Side-chain replacements in a nanobody directed at a SAM-dependent methyltransferase

The target is a SAM-dependent methyltransferase from Sphingomonadales.

Target sequence: MHYPYIAPAGIVWMAPATSGWGTLVQGAQDRAEKDRRWPAMLRKLKGLRKRGRRAIRIVDADCGAGELLMHAVRRAREMGFVAIEGRGIDADPHLIASARRAAARHGDPAIGLVFEQDDMDKVLREEAEYPADLLLCPASDTDARELKALARTAADTVLWDRKSKPERGS

Starting nanobody sequence: EVQLLESGGGEVQPGGSLRLSCAASGFISGIYVDHWYRQAPGKQREWVSTITWNGYTDYAESVKGRFTISRDNAKNTLYLQMSSLRAEDTAVYYCAREYLGRRGRIVWGQGTLVTVKP

Here is the predicted structure of the unmutated complex.
Amino acid sequence: MHYPYIAPAGIVWMAPATSGWGTLVQGAQDRAEKDRRWPAMLRKLKGLRKRGRRAIRIVDADCGAGELLMHAVRRAREMGFVAIEGRGIDADPHLIASARRAAARHGDPAIGLVFEQDDMDKVLREEAEYPADLLLCPASDTDARELKALARTAADTVLWDRKSKPERGS
Amino acid sequence: EVQLLESGGGEVQPGGSLRLSCAASGFISGIYVDHWYRQAPGKQREWVSTITWNGYTDYAESVKGRFTISRDNAKNTLYLQMSSLRAEDTAVYYCAREYLGRRGRIVWGQGTLVTVKP
């Protein structure tokens, strides 16, 4: 006798997508492609495929509602990656709930996405043991030397978001 | 170092079955996925199937429903169960281990020949 399946909270949202599905998808894609890190991320994905890679791990240490990460993994799939892991974290549980709902509408066996409320420093230490291919990080203070050093050990390529104000000369 | 050694190839009639094995030896620290590839005479090497470290599997469209990838971690061995074999499945089959991240690279086996006779 099998237990009935009870989907764990936040893993799968079984409700059908909204009637505005196509418009929302297009707007989310547009926002992701406007991220300052998008061109470098695309170059990384293309470079990996050119080297014959078919698997990739991407971590977004400040993923928000997951739009950038979800678009990145979809684009990796289109490029011919066949094993794609994405890990998105954010401190805001409401953004994570939104990311999980959006991810539940996406069914591709080549793509495993996990969105979790978690602490950035903890996640970077976990990923440093087995560094990812690509790490997306939020803007950081100029005196965050330890965080920046840790991030460099957590992935082959780290893409930092940029602050709006100019950096001081050093 | 990691070394991969395939076995189990041979001749089989159309509609037949074979089980390929890939024994891994040695060690490299890292997250990896394991693949099967194949290369028919005169063609480019093509991806067949993948199994991830957490057990997810995927297949090329041409083999879905006929091939099953699996792994026995205790024996450090990767398998490809092939059934309903067709002439177009004739190829040298390679296992590959793809390491992710900073040390990303692909380790290849030497290959095992599968021939499906007309």

All structures and binding outcomes described here are computed predictions, not measurements.

The first mutant, W53N+E98W, is predicted to bind far more weakly than the starting design, which remains the parent sequence. In that design, Trp53 in CDR2 hydrogen-bonds to target Glu85, while Glu98 in CDR3 forms a salt bridge with target Arg53 and hydrogen-bonds to the target backbone at Arg54 and Ala55. The mutant has no reliable pose. Tryptophan cannot reproduce the carboxylate's bonds, but either replacement could be responsible.

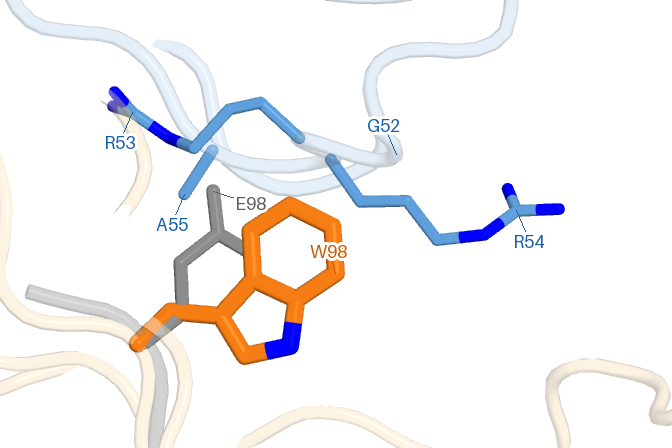
E98W overlaid on the parent pose beside target Arg53, Arg54 and Ala55, with the old side chain gray, the new one orange and target residues blue. Dashes in these pictures mark polar contacts in a single prediction; only those that persist from model to model count as bonds in the text.

G101P, in CDR3, also makes the modelled interaction much weaker. The backbone of Gly101 hydrogen-bonds to target Asp133, whereas the proline mutant cannot be placed with confidence. Proline lacks an amide hydrogen and restricts the backbone, so it probably disrupts both the bond and the loop shape behind it.

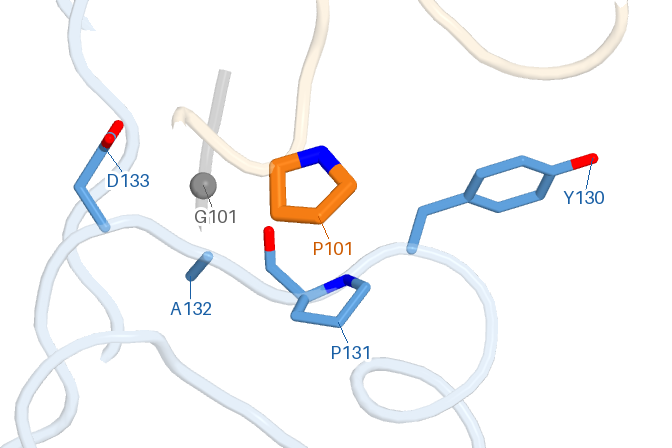
G101P superposed on the parent pose, with target Tyr130 to Asp133.

T52M+E98D+R102Y is predicted to weaken binding severely. In the parent, Thr52 in CDR2 rests on target Ala83, Glu98 holds target Arg53 to Ala55, and Arg102 in CDR3 bonds to the backbone of target Arg152 while lying against target Asp156. No dependable complex emerges. Aspartate keeps the charge of Glu98 but may lack its reach, although the three effects cannot be separated.

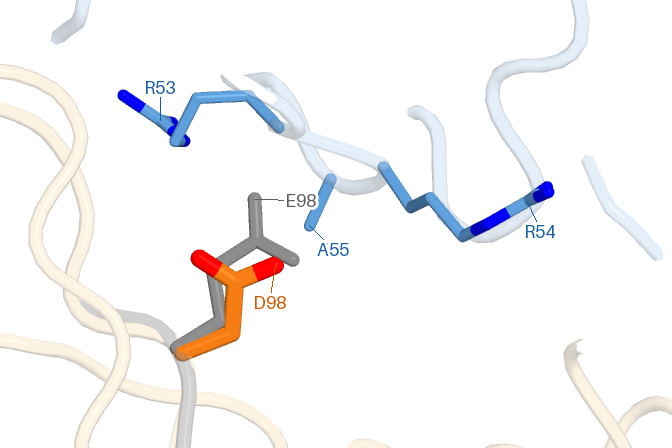
E98D laid onto the parent pose near target Arg53, Arg54 and Ala55.

With I31Y, the modelled interaction gets stronger. Ile31 in CDR1 only grazes target Arg57 and Tyr130, whereas tyrosine lies against target Pro4, Tyr5, Glu85 and Tyr130 and hydrogen-bonds to Glu85. A longer side chain with a polar tip appears to suit this partly charged surface. Elsewhere, binder Ile106 gains contact with target Gly52, and binder Leu100 loses it with target Arg57. This mutant becomes the parent sequence.

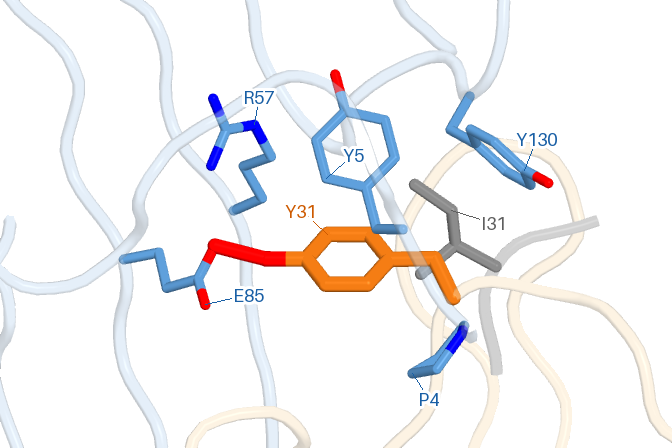
I31Y among target Pro4, Tyr5, Arg57, Glu85 and Tyr130.

Y56M weakens predicted binding and is not kept. Tyr56 in CDR2 sits against target Pro109 and Ala110 and hydrogen-bonds to the backbone of the latter. Methionine retains only the Pro109 contact, which suggests that a flexible thioether is a poor substitute for the ring and its hydroxyl on this target loop.

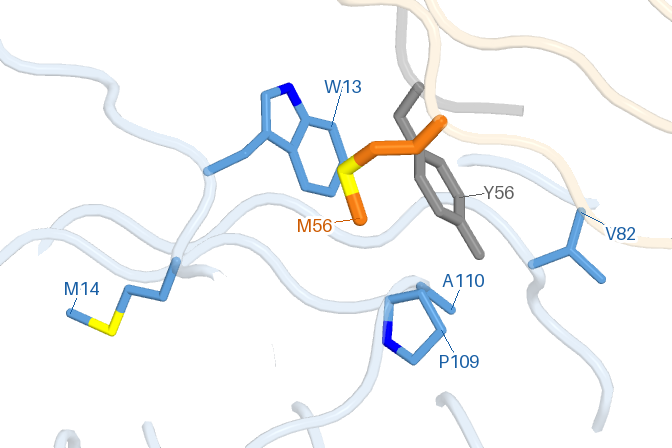
Y56M with target Trp13, Val82, Pro109 and Ala110.

The conservative replacement I106V is likewise predicted to weaken binding. Ile106 in CDR3 packs against target Gly52, but valine, one carbon shorter, only brushes target Gly52 and Arg53. Because glycine offers no side chain to meet it, the binder residue probably has to supply the reach.

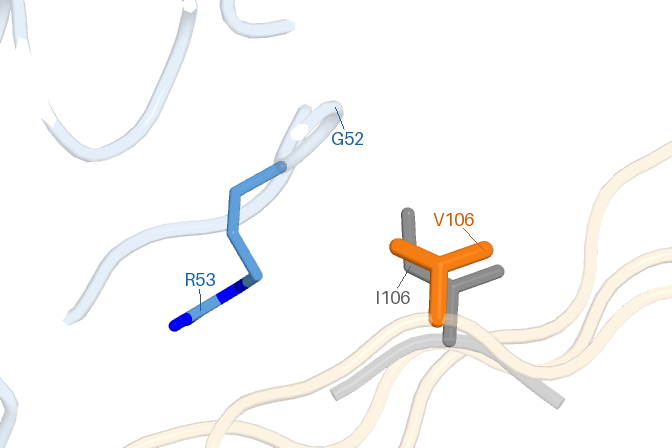
I106V beside target Gly52 and Arg53.

For S29I+V33F, both in CDR1, the modelled interaction gets far weaker. Ser29 has no consistent target contact in the parent, while Val33 touches target Ala55. The mutant yields no trustworthy pose. Crowding by a phenyl ring where valine already meets the target is a plausible cause, though this pair does not isolate it.

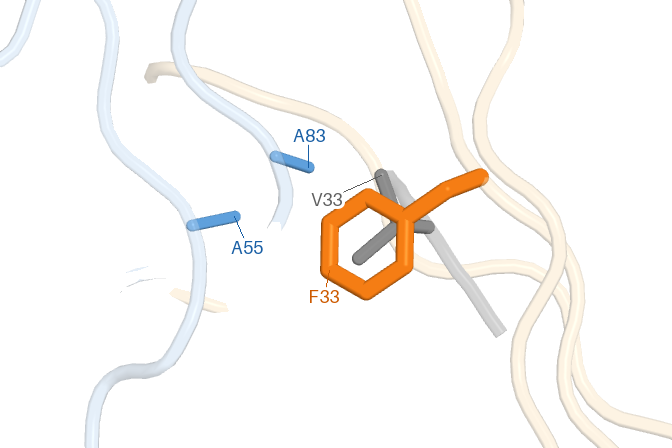
V33F with target Ala55 and Ala83.

A large loss of predicted binding also follows Y31R+T50Q+G101K. It alters Tyr31, which bonds to target Glu85, Thr50 in CDR2, which rests on target Val82, and Gly101, whose backbone bonds to target Asp133. The mutant's placement is too uncertain to reveal new contacts. The earlier proline result casts suspicion on losing Gly101, without clearing the other replacements.

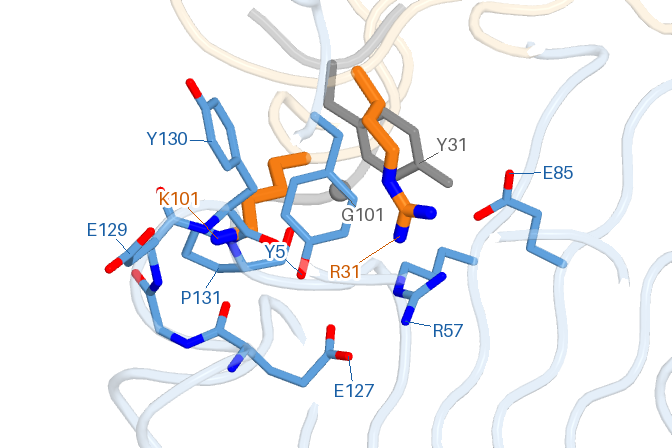
Y31R+G101K overlaid on the parent pose, with target Arg57, Glu85, Tyr130 and Pro131.

T52L+L100F is predicted to strengthen binding. Thr52 by now scarcely reaches target Ala83, whereas leucine packs against target Trp13 and Ala83. In CDR3, Leu100 contacts target Ala55 alone, while phenylalanine spreads over target Ala55, Ile56, Ala83 and Glu85. Binder Val33 also gains target Ala83, and binder Asn54 gains target Trp13. Fuller hydrophobic coverage of the target's strands is the likely benefit, though neither replacement can be credited alone. Both join Tyr31 in the parent sequence.

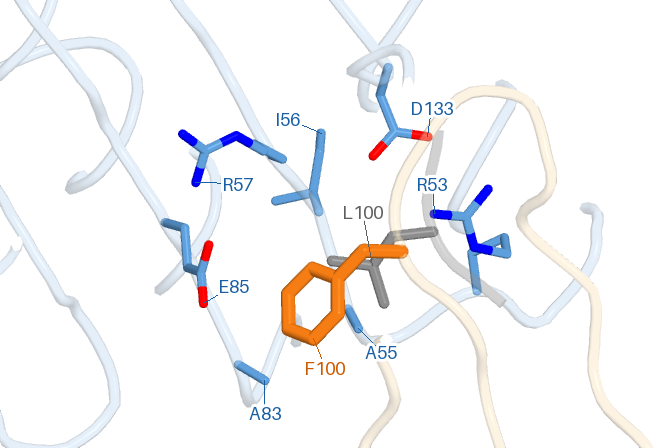
L100F with target Ala55, Ile56, Ala83 and Glu85.

G30P+Y32V+I106P makes the modelled interaction much weaker. In the parent's CDR1, Gly30 lies at the fringe of the interface and Tyr32 rests on target Pro4 and Tyr5, while Ile106 in CDR3 meets target Gly52. No convincing pose remains. The prolines may distort their loops, and valine removes an aromatic surface, but their shares in the loss are unknown.

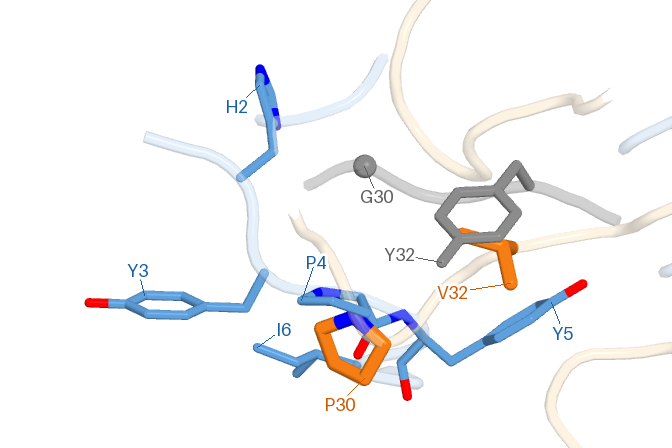
G30P+Y32V superposed on the parent pose along target His2 to Ile6.

V33K alone is predicted to weaken binding sharply. Val33 packs against target Ala83, and the lysine mutant has no well-defined pose. This close, nonpolar site probably offers neither room for a long side chain nor compensation for burying its charge, in keeping with the suspected crowding by phenylalanine.

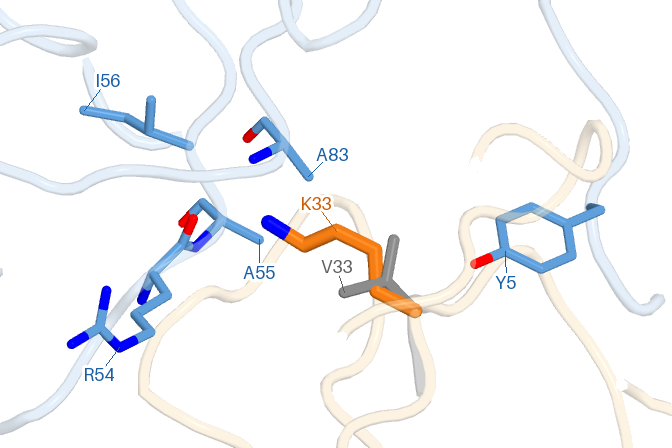
V33K laid onto the parent pose near target Ala55, Ile56 and Ala83.

With L52I+G104E, the modelled interaction again gets far weaker. Unlike Leu52, isoleucine misses target Trp13 and hardly meets target Ala83. In CDR3, Gly104 only skims target Arg53; glutamate forms salt bridges with target Arg51 and Arg53 but approaches the like charge of target Asp133. Binder Tyr31 also loses target Glu85, and binder Arg102 loses a backbone hydrogen bond to target Ala132. Poorer packing, repulsion or both seem to outweigh the new salt bridges.

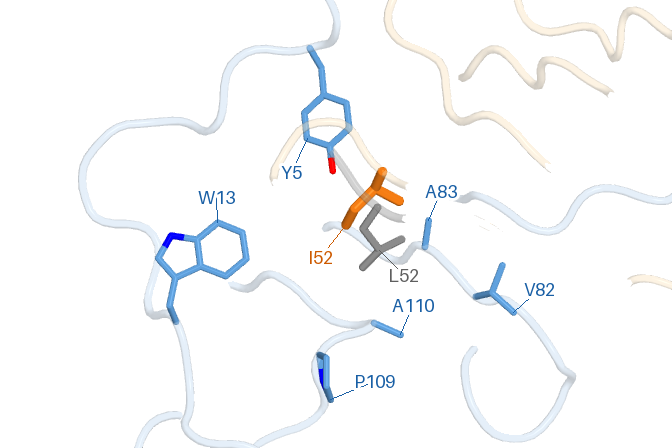
L52I with target Trp13, Val82, Ala83 and Ala110.

Y31R leaves predicted binding about the same, and the parent sequence keeps tyrosine. Arginine gives up packing on target Tyr5 and Tyr130, trades the hydrogen bond to target Glu85 for a salt bridge, and lies against the like-charged target Arg57. Binder Trp53 gains target Pro8. These changes apparently balance, which points toward T50Q or G101K in the earlier triple mutant, although its parent differed.

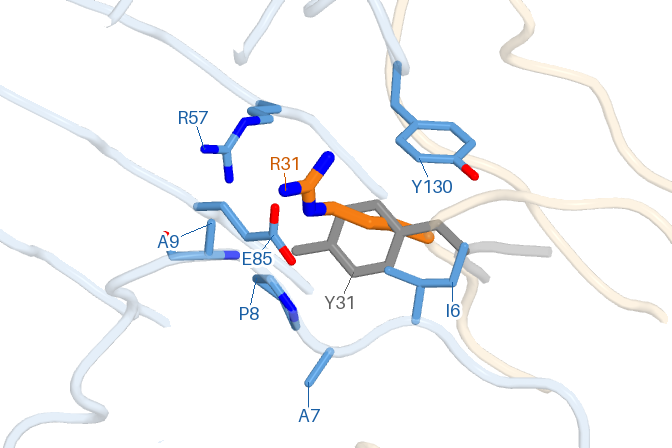
Y31R with target Pro8, Arg57, Glu85 and Tyr130.

Y31K+W53R+D58N strengthens the modelled interaction. Lys31 keeps the tyrosine's contact with target Tyr130 but leaves target Tyr5 and Glu85 for a salt bridge with target Glu127. Binder Arg53 pairs with target Glu85, where tryptophan lay on target Tyr5 and Trp13. Both new cations sit near target Arg57. In CDR2, Asn58 exchanges the aspartate's salt bridge with target Arg77 for a hydrogen bond to the backbone of target Val82 and packing on target Pro109 and Ala110.

The pose shifts as well. Binder Leu52 reaches target Ala110 and the backbone of binder Tyr99 bonds to target Arg53, while binder Thr50, Asn54 and Arg102 lose their respective contacts with target Val82, Trp13 and Pro131. Pairing with both glutamates may outweigh the nearby repulsion, but no single replacement can claim the gain. All three enter the parent sequence.

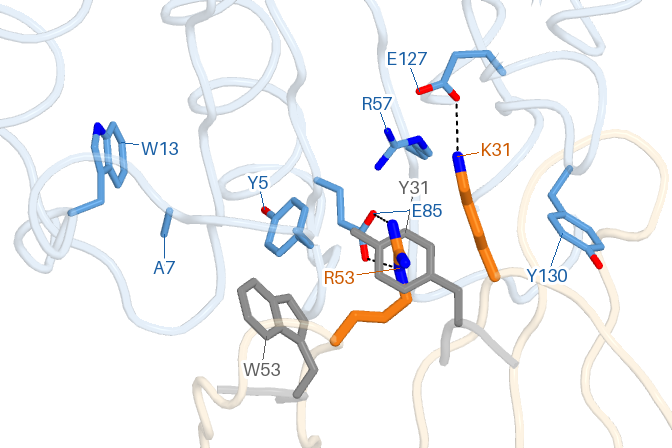
Y31K+W53R with target Arg57, Glu85, Glu127 and Tyr130.

Predicted binding is essentially unchanged by V33I+N54S, which is not carried forward. Isoleucine keeps the valine's contact with target Ala83 and adds target Ala55, while position 54 in CDR2 stays marginal with either side chain. Binder Thr50 and Phe100 gain target Val82 and Asp133, respectively, and binder Asn58 loses target Pro109. Position 33 thus seems to tolerate a slightly larger aliphatic group.

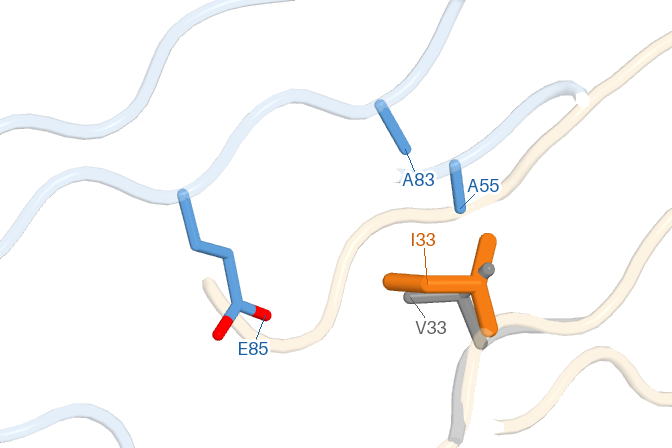
V33I beside target Ala55, Ala83 and Glu85.

G101V is predicted to weaken binding greatly. The glycine's backbone hydrogen bond to target Asp133 disappears, valine makes only glancing contact with target Pro131 and Asp133, and binder Tyr99 loses its bond to target Arg53. Since valine, unlike proline, retains an amide hydrogen, the position probably depends on the small size or backbone freedom of glycine.

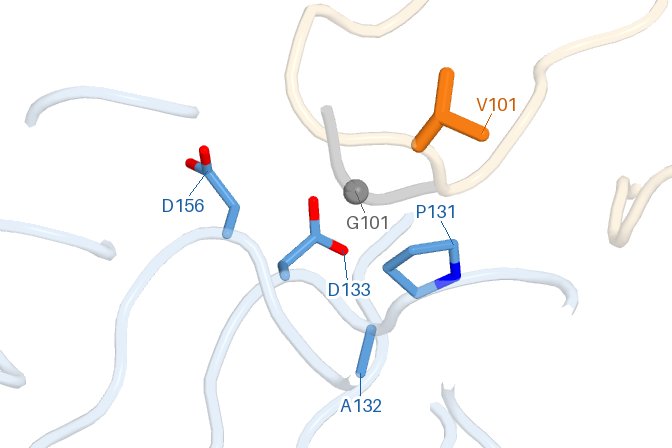
G101V with target Pro131, Ala132, Asp133 and Asp156.

With S29I+K31G, the modelled interaction holds roughly steady and the parent sequence stands. Ser29 and Lys31 both pack against target Tyr130, which their replacements hardly touch. Glycine also removes the salt bridge to target Glu127, but relief of repulsion from target Arg57 may compensate. The tolerance of Ile29 here further implicates V33F in the earlier pair.

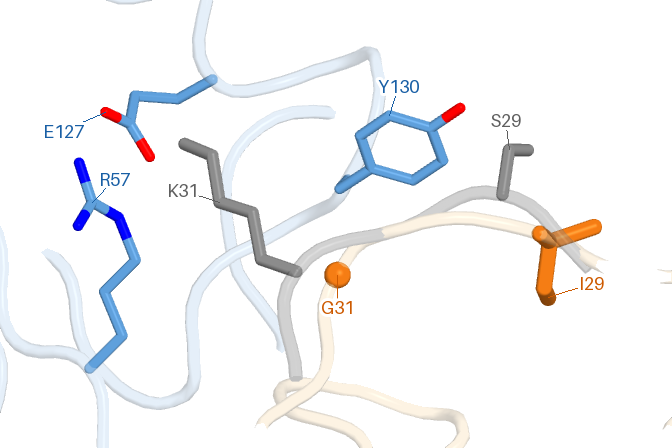
S29I+K31G near target Arg57, Glu127 and Tyr130.

The best design overall is therefore I31K+T52L+W53R+D58N+L100F, which has a confidently modelled interface and is predicted to bind far more strongly than the starting nanobody.

Final sequence: EVQLLESGGGEVQPGGSLRLSCAASGFISGKYVDHWYRQAPGKQREWVSTILRNGYTNYAESVKGRFTISRDNAKNTLYLQMSSLRAEDTAVYYCAREYFGRRGRIVWGQGTLVTVKP

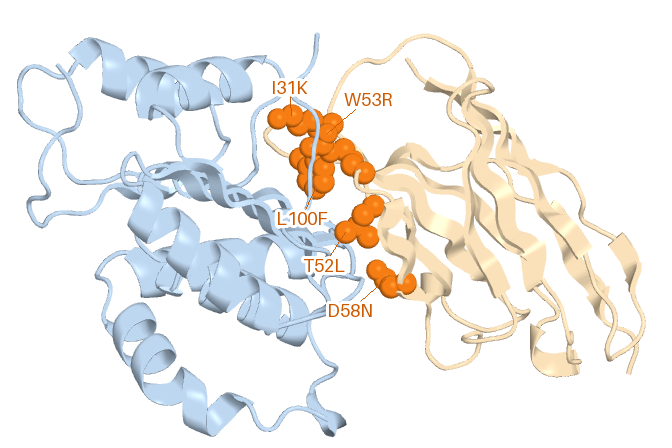
The whole final complex, with the target pale blue, the binder pale orange and side chains that differ from the start as orange spheres.

The predictions favor a binder whose CDR3 engages both the backbone and the charged side chains of this target. Gly101, bonded to target Asp133, is the clearest requirement. Glu98 against target Arg53 to Ala55 and Arg102 against target Arg152, Ala155 and Asp156 also appear important, though they are replaced only in combination. Around these, the favored packing comes from a small aliphatic residue at 33, tyrosine at 56, isoleucine at 106, and Leu52 together with Phe100 over the target's strands. Arg53 facing target Glu85 and Asn58 on the backbone of target Val82 are favored as a set with Lys31, although position 31 accepts quite different side chains.

The predictions argue against any replacement tried for Gly101, lysine and probably an aromatic ring at 33, methionine at 56 and a shorter side chain at 106. Combinations that put prolines into the loops or pair Ile52 with Glu104 also fare poorly, and an added salt bridge is no assurance of stronger predicted binding when a like charge lies close by.